# A helical minibinder against a CENP-V/GFA domain

The binder covered a mixed surface on its target, a CENP-V/GFA domain-containing protein from Chaetothyriales. Part of that surface was an aromatic patch formed largely by loops. Elsewhere the binder crossed strands carrying an arginine and some small side chains, with proline-containing loops around the edge.

Target sequence: MSAESPISPTGSKPKSQVYEGGCHCGAVKYTVKISPPIEEGPVTSCNCSICHINGYLMVYPLDSNITWQSGFDGMTKYSFGQKRVMHSFCPKCGTAIGCKSGDPNFFADNRAINVRTLQGVDLDKLKLRKVNGRAS

Starting binder, 86 residues: GLMEEIRRLAERLRQKGLSSLEIKDLLKRASRAVDEFIQNADPSREELLRLLELLDKHASNSSPFIAMRYEEMIRGVREKIKEIDQ

Modelled complex:
């Protein structure tokens, strides 16, 4: 059992689901495989300033489970503080897509995806994990 | 015991100033201790509920990336409880 995999005492693997996502103007488009499906939760709601300002509701798939159809290389990048994490935005419409660790020893295999950028996800039905990021 | 080890590791993960390598090591050790507890320590339902409470508290008070790892542990504990309840 790897540290990145869900733990199941029965040995069964959780289901996965593929979602389409992107920015408002269409310049950034991607698909992502999420396991378990987003609707089974939880989705992270952090109260730190950048998460609050950008409206993040986050899931943390493996980066290898994301396929970028367009716009990946041109996204606007932003980091602050110790610059451990790089936030990415559509350069045309400003949609906040998500963030990625730049530290090879800090969750380097994952990419955080803003669930608001996904199609077909009912935000009102999400199960949220509220995280006190201001305190950490 | 394993519960005390998990508690100590979770408390360490809340300390400021940890390097990314320290965080990675502590998370690996915490995950291993949780796996050991649910698979090899023959825990009671009550002990599993106490572990859930501990993990839930720390998930909410950790950074989002660290909280994601706690959610994986919580899922494993919940599956074990479902096994016991069947």
């Amino acid at each position: 059992m790897s540290a990145e995999s869900p733990i199941s005492p029965t040995g069964s693997k959780p289901k996965s689901q593929v979602y389409e996502g992107g920015c408002h103007c269409g310049a950034v488009k991607y698909t992502v495989k999420i396991s378990p499906p987003i609707e089974e939760g939880p989705v992270t709601s952090c109260n730190c300033s950048i998460c609050h300002i950008n409206g993040y509701l986050m899931v943390y798939p493996l980066d290898s489970n994301i396929t970028w159809q367009s716009g990946f290389d041109g996204m606007t990048k932003y980091s602050f503080g110790q610059k451990r994490v790089m936030h990415s935005f559509c350069p045309k419409c400003g949609t906040a897509i998500g963030c990625k660790s730049g530290d090879p020893n800090f969750f380097a295999d994952n990419r955080a995806i803003n669930v608001r950028t996904l199609q077909g996800v009912d935000l009102d039905k999400l199960k949220l994990r509220k995280v006190n990021g201001r305190a950490s | 015991g394993l519960m005390e080890e998990i508690r100590r590791l979770a408390e360490r993960l809340r300390q400021k100033g940890l390097s990314s390598l320290e965080i990675k090591d502590l998370l690996k050790r915490a995950s291993r201790a949780v796996d050991e507890f649910i698979q090899n320590a023959d825990p009671s339902r009550e002990e599993l509920l106490r572990l859930l409470e501990l993990l839930d508290k720390h998930a909410s008070n950790s950074s989002p990336f660290i909280a994601m790892r706690y959610e994986e542990m919580i899922r494993g504990v919940r599956e074990k409880i479902k096994e016991i309840d069947q």

Every structure and outcome here was computed, so the effects on binding are plausible estimates that no experiment has checked.

In the starting design, binder helix 2 lay along the target loop running from Asp103 to Phe107. Helix 3 met the target's Arg129 and Asn132. Helix 4 reached both regions, setting Phe65 and Met68 against the target's Tyr60 and Phe107, and Glu71 against its Pro42 and Arg129. Each mutant carried a single change to the binder and was compared with the current lead, the best design up to that point.

## The aromatic patch and its rim

The first mutant, Phe65Trp in helix 4, came out ahead of the starting design in the prediction. Phenylalanine had rested against the target's Tyr60, Phe106 and Phe107. Tryptophan kept those partners and also reached Val85 and Ala112 on the target's strands. The larger indole ring presumably filled hydrophobic space that the phenyl ring had left open, and this mutant became the current lead.

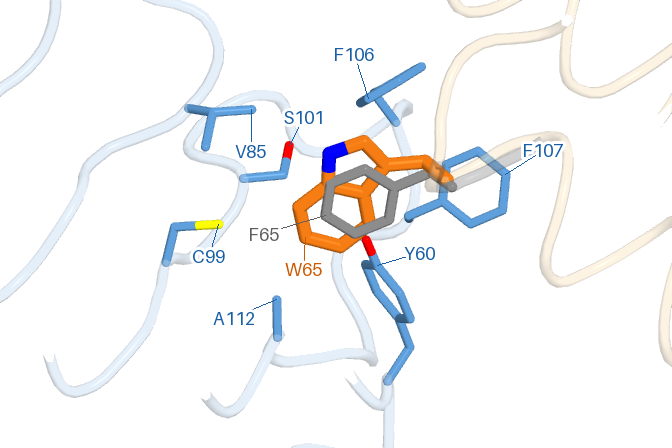
Phe65Trp with the old side chain in gray, the new one in orange and target residues in blue, among them Tyr60, Val85, Phe106, Phe107 and Ala112. Each close-up shows one of several predicted models, with close polar atoms joined by dashes; the text counts only contacts that most of the models share.

Lys24Arg, in helix 2, left the ranking essentially unchanged. The lysine had only grazed the target's Asn105, whereas the arginine formed a hydrogen bond with it. A bond at the rim of an interface has to compete with water, which may explain why it brought no clear benefit. Lys24 stayed.

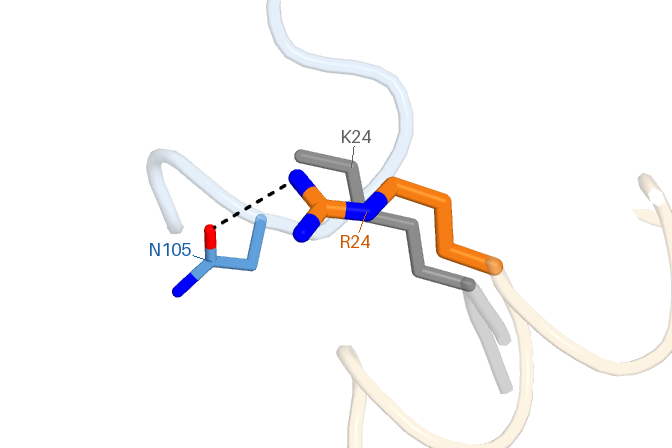
Lys24Arg beside the target's Asn105.

## Around the target's Arg129

Predicted affinity was about the same with Asp56Gly in helix 3. Removing the aspartate side chain removed its salt bridge to the target's Arg129, but glycine still made the backbone hydrogen bond to that residue seen in the starting design. The binder's Glu71 also came to lie against the arginine. The salt bridge from position 56 therefore seemed dispensable, though the lead kept its aspartate.

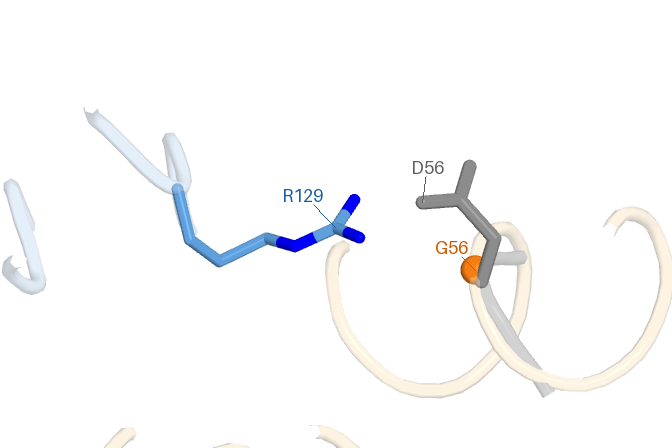
Asp56Gly with Arg129 of the target.

Glu71Phe, in helix 4, also ranked level with the current lead. Glutamate had touched the target's Pro42 and formed a salt bridge with Arg129. The phenyl ring lay against both residues, and the binder's Arg75 picked up a contact with the target's Pro14. The added packing may have roughly paid for the lost charge pair. The mutation was not kept.

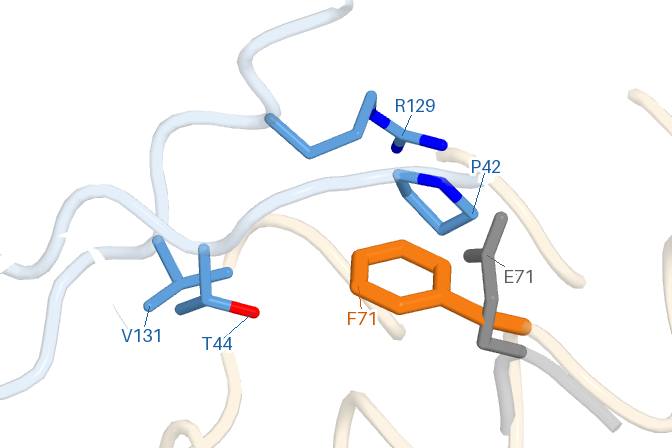
Glu71Phe among the target's Pro42, Thr44, Arg129 and Val131.

Leu18Lys, in the binder loop before helix 2, made no appreciable difference to the prediction. Neither side chain had a lasting contact with the target, so the new positive charge had no evident partner there. Leucine remained.

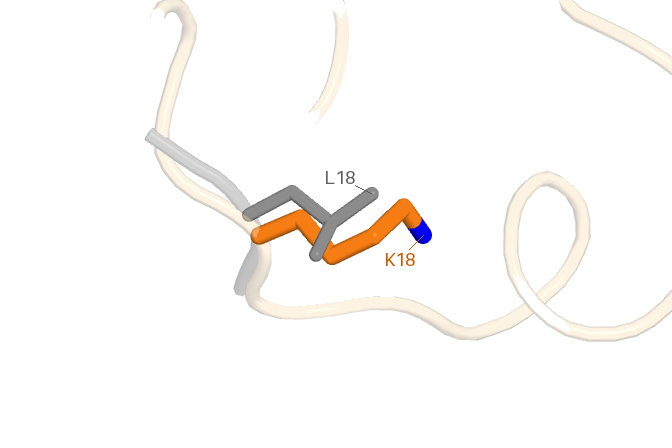
Leu18Lys, with no target residue near enough to be drawn.

With Glu71Asp, the design was expected to be a stronger binder. Aspartate preserved the contact with the target's Pro42 and the salt bridge to Arg129, and it now nestled against the arginine as well. Being one methylene shorter, it may have suited the spacing better and had less flexibility to give up on binding. This mutant, carrying Trp65 and Asp71, became the current lead.

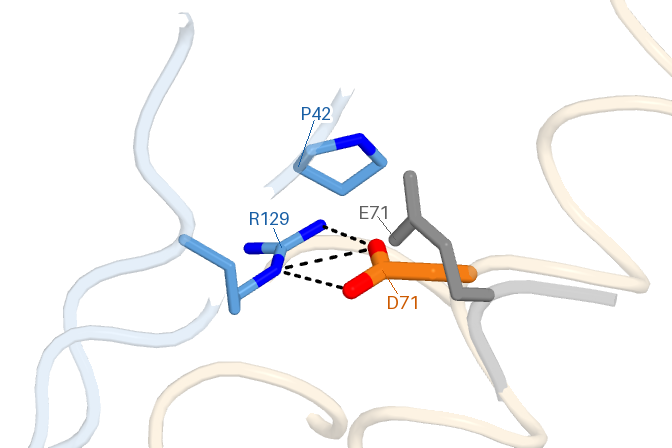
Glu71Asp next to Pro42 and Arg129 of the target.

One position along, Glu72Gln ranked neither higher nor lower. Neither glutamate nor glutamine engaged the target consistently, and removing this charge appeared to matter little. Glu72 was retained.

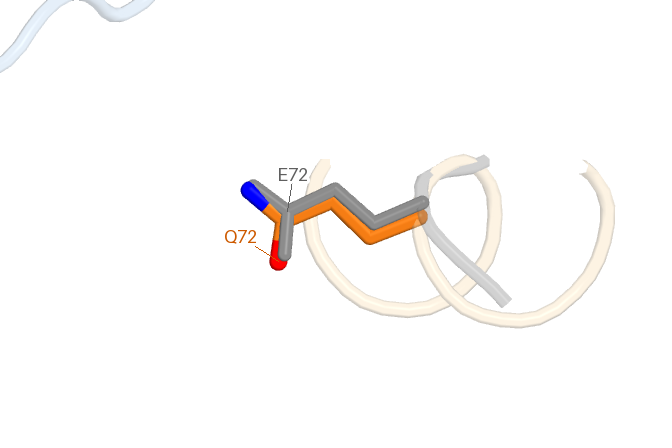
Glu72Gln, which has no target residue close enough to show.

Ala67Leu, also in helix 4, came out far behind in the prediction. Alanine had only brushed the target's Arg129 and Val131, while leucine pressed against both and reached Thr44. Meanwhile, helix 3 lost much of its hold on Arg129: the backbone hydrogen bond from Asp56, the contact from Ala59 and the hydrogen bond from Ser60 all disappeared. The likely reading was that leucine crowded the arginine out of its arrangement with helix 3, costing more than the new contacts returned. The lead kept Ala67.

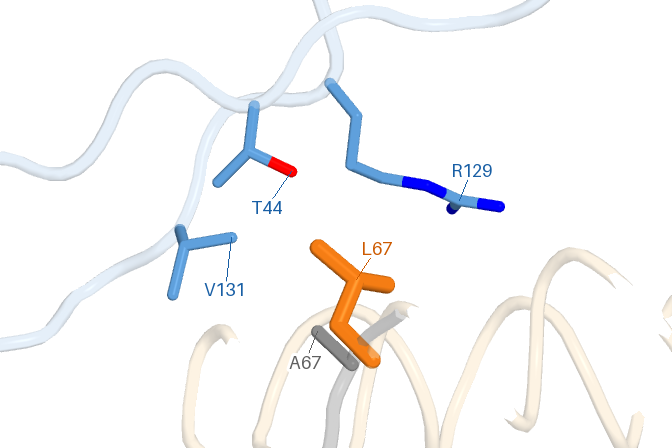
Ala67Leu facing the target's Thr44, Arg129 and Val131.

Predicted affinity was lower for Asp56Glu, and the mutation was dropped. Glutamate maintained the salt bridge with the target's Arg129, but the backbone hydrogen bond was lost. This was the converse of the glycine mutant, which had the backbone bond without the salt bridge and held its rank. Together they suggested that a close approach of the binder's main chain mattered more here than charge.

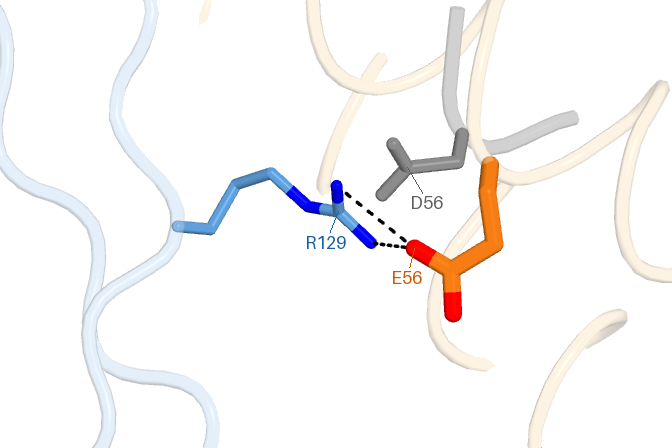
Asp56Glu and the target's Arg129.

## The edges of the interface and the anchors between them

Ser20Tyr, in helix 2, ranked worse than the current lead. Serine had made a hydrogen bond to the target's Asp103 while sitting against Asn105 and Phe106. Tyrosine touched these same residues and also lay against the target's Arg84, but its hydrogen bond went to Arg84 instead of Asp103. Farther away, the binder's Asp35 gained a contact with the target's Pro9, and Ile66 lost its contact with Phe107. The bulky ring may have shifted the binder on the aromatic patch, and Ser20 stayed.

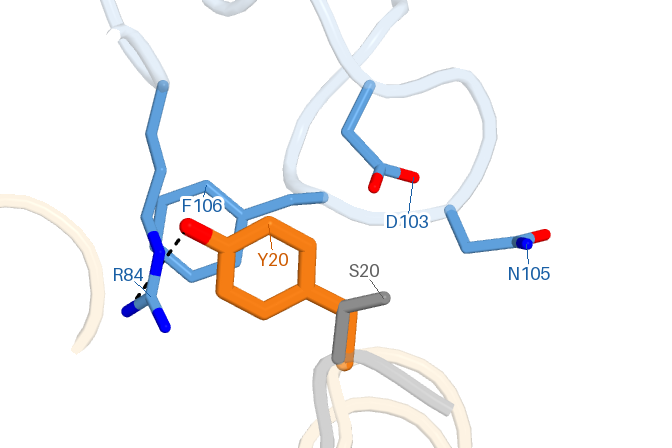
Ser20Tyr with the target's Arg84, Asp103, Asn105 and Phe106.

Near the end of helix 4, Glu83Leu had no real effect on the ranking. Glutamate had skimmed the target's Thr10, and leucine settled against Pro9. That stretch near the target's N terminus might be too mobile or exposed to reward a small hydrophobic contact. The lead was unchanged.

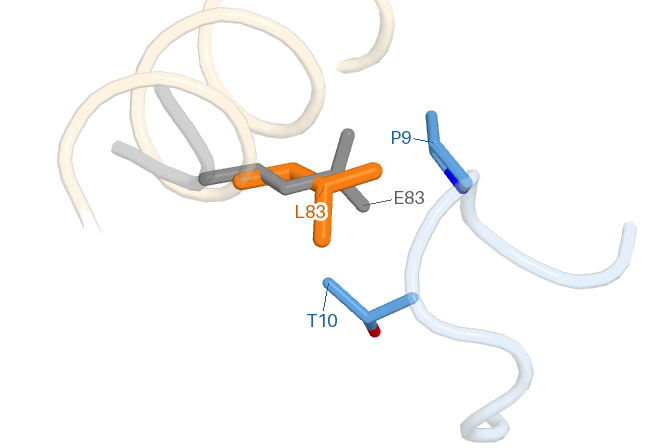
Glu83Leu near Pro9 and Thr10 of the target.

Asp71Gln was expected to be a weaker binder than the current lead. Glutamine still lay against the target's Pro42 and Arg129, but a neutral hydrogen bond to the arginine replaced the salt bridge. Charge alone could not account for this position, since phenylalanine had matched glutamate. Aspartate probably benefited from being both short and charged, whereas glutamine was neither and lacked a ring's broad face. Asp71 was kept.

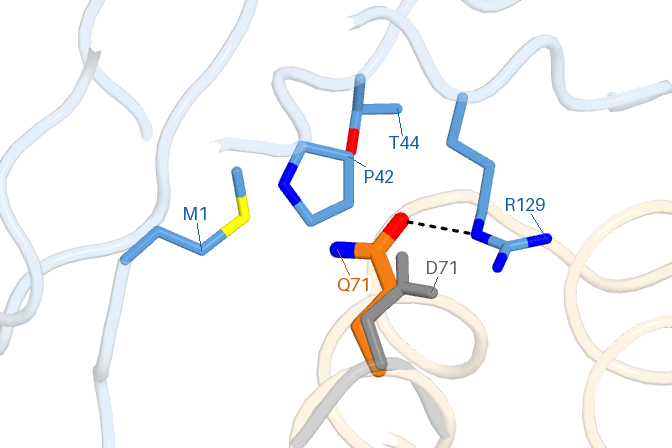
Asp71Gln with the target's Pro42, Thr44 and Arg129.

Glu79Leu, farther along helix 4, came out even with the lead and was set aside. The glutamate had made only glancing contact with the target's Ser8 and Pro9, and leucine found no stable partner at all. There was apparently little to lose or gain here.

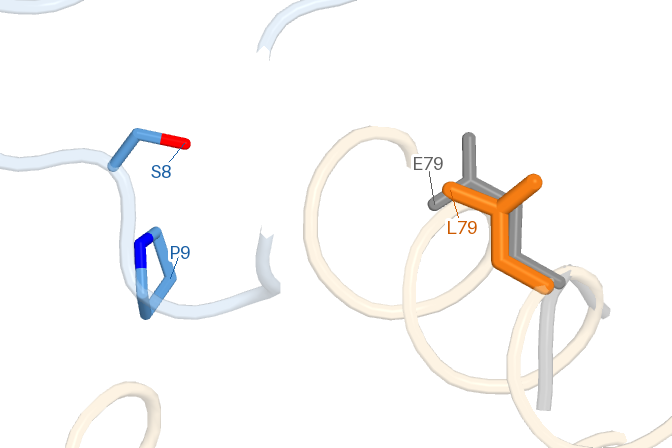
Glu79Leu near the target's Ser8 and Pro9.

The reversion Trp65Phe ranked lower. Phenylalanine still met the target's Tyr60, Phe106 and Phe107, but the contacts with Val85 and Ala112 were gone. This mirrored the first mutant and showed that the predicted preference for tryptophan persisted with Asp71 in place. Trp65 stayed in the lead.

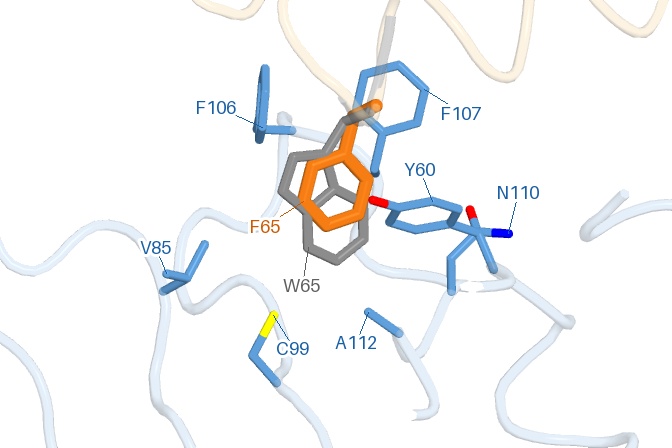
Trp65Phe among target residues including Tyr60, Val85, Phe106, Phe107 and Ala112.

Asp56Tyr lowered predicted affinity sharply. The ring leaned on the target's Arg129, but both the salt bridge and the backbone hydrogen bond were lost, along with the hydrogen bond from the binder's Ser60 to the same arginine. The series at position 56 now looked like a matter of size: glycine was tolerated, glutamate fell behind aspartate, and tyrosine fell much further. Longer side chains probably disturbed the fit of the arginine against helix 3, so aspartate remained.

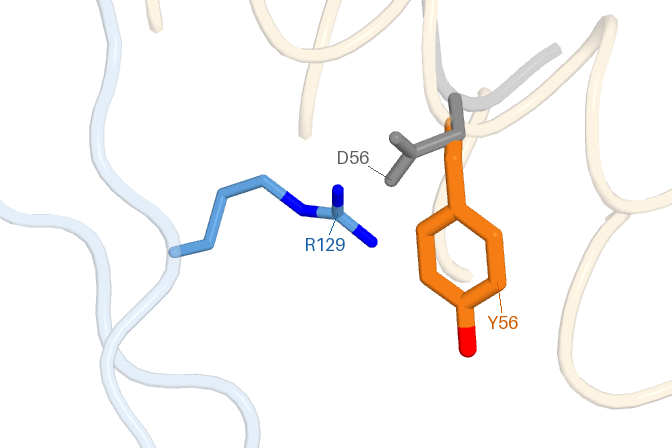
Asp56Tyr beside Arg129 of the target.

## Helix 2 and the far end of helix 4

Ile23Trp, in helix 2, came out behind in the prediction and was not adopted. Isoleucine made only marginal contact with the target's Phe106 in the current lead, and tryptophan made a fuller one. The contacts did not explain the decline. Whatever the cause, adding an indole beside the aromatic patch was not enough in itself to improve the ranking.

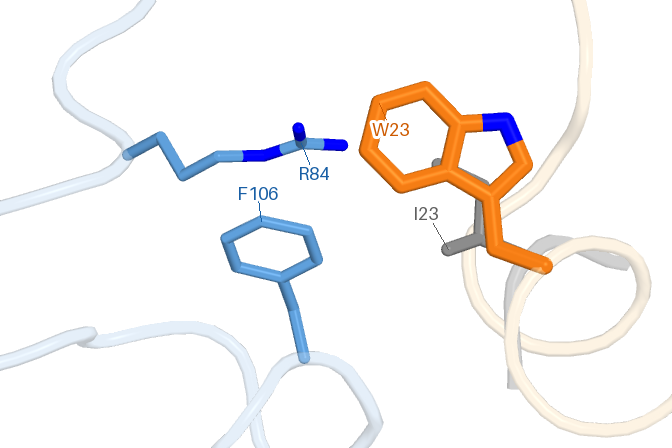
Ile23Trp with the target's Arg84 and Phe106.

A turn further along the helix, Leu27His ranked far worse. Leucine had rested on the target's Phe107, and histidine made no sustained contact with the target. Although the binder's Ile23 moved against Phe106, the losses were widespread: Ile66 left Phe107, Arg75 left the target's Pro36, and Asp56 lost its backbone hydrogen bond to Arg129. A polar ring in place of a nonpolar side chain seemed to have unsettled the seating of the whole binder. The lead retained Leu27.

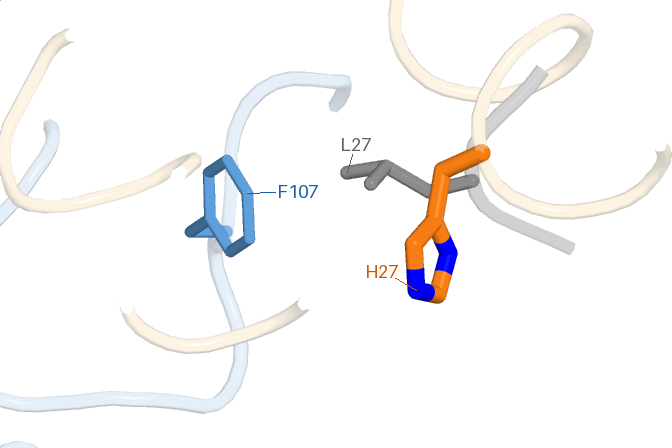
Leu27His and the target's Phe107.

For Glu83Phe in helix 4, predicted affinity was practically unchanged. The ring lay against the target's Pro9 and Thr10, where glutamate had made only a faint contact with Thr10. As with leucine at this position, covering more of the N-terminal loop earned nothing discernible, and Glu83 stayed.

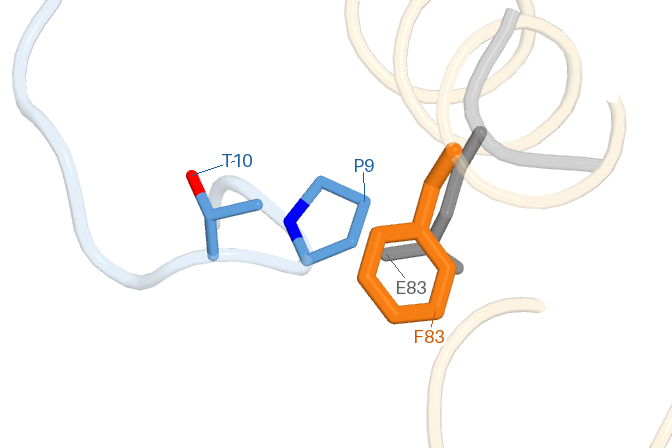
Glu83Phe alongside Pro9 and Thr10 of the target.

Leu27Ile ranked on a par with the current lead and did not replace it. Isoleucine maintained the contact with the target's Phe107 that leucine had made. Set beside the histidine result, this suggested that position 27 needed a nonpolar side chain of about this size, with the branching of little consequence.

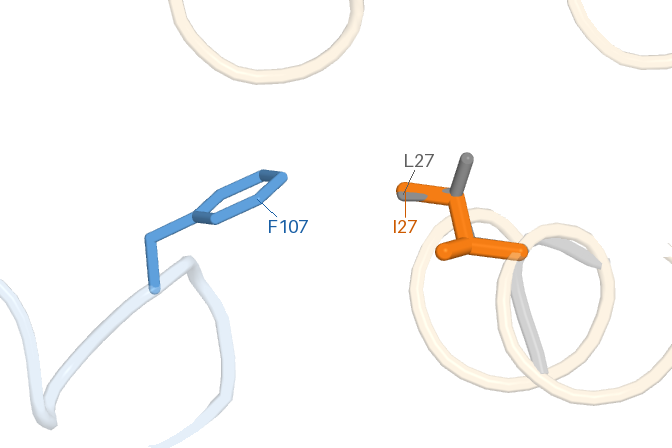
Leu27Ile next to the target's Phe107.

## The whole interface

The best design overall carried Phe65Trp and Glu71Asp. It ranked far higher than the starting design, and its interface was predicted with confidence.

Final binder: GLMEEIRRLAERLRQKGLSSLEIKDLLKRASRAVDEFIQNADPSREELLRLLELLDKHASNSSPWIAMRYDEMIRGVREKIKEIDQ

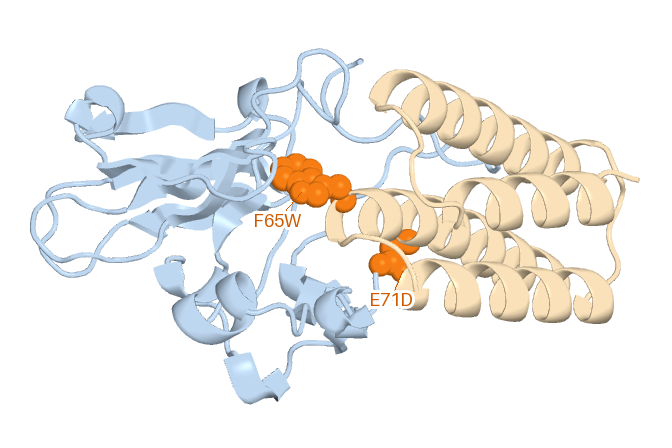
The final complex, with the target in pale blue, the binder in pale orange and the side chains changed from the start, Trp65 and Asp71, as orange spheres.

On the target's aromatic patch, the predictions favored a large aromatic side chain at binder position 65, where tryptophan spanned Tyr60, Phe106 and Phe107 and reached Val85 and Ala112. They also favored leucine or isoleucine at position 27, against the target's Phe107, and a small hydrogen-bonding serine over tyrosine at position 20, beside Asp103. The binder's Ile66, Met68 and Arg69 completed the cover on Phe107, and Pro64 met the target's Cys46 and Val131, although those positions were never varied.

Around the target's Arg129, the predictions favored compact side chains: aspartate at binder position 71 for the salt bridge, alanine at 67, and aspartate or glycine at 56. These left the hydrogen bonds from helix 3 in place, including those from Ser60, which also reached the backbones of the target's Lys130 and Asn132.

The changes to avoid, by these predictions, were added bulk at binder positions 20, 23, 56 and 67, histidine at 27 and glutamine at 71. The substitutions tried at 18, 24, 72, 79 and 83 made little difference. Several mutants gained contacts without ranking better, and the modelled target rewarded a filled aromatic patch together with a close, uncrowded fit around Arg129.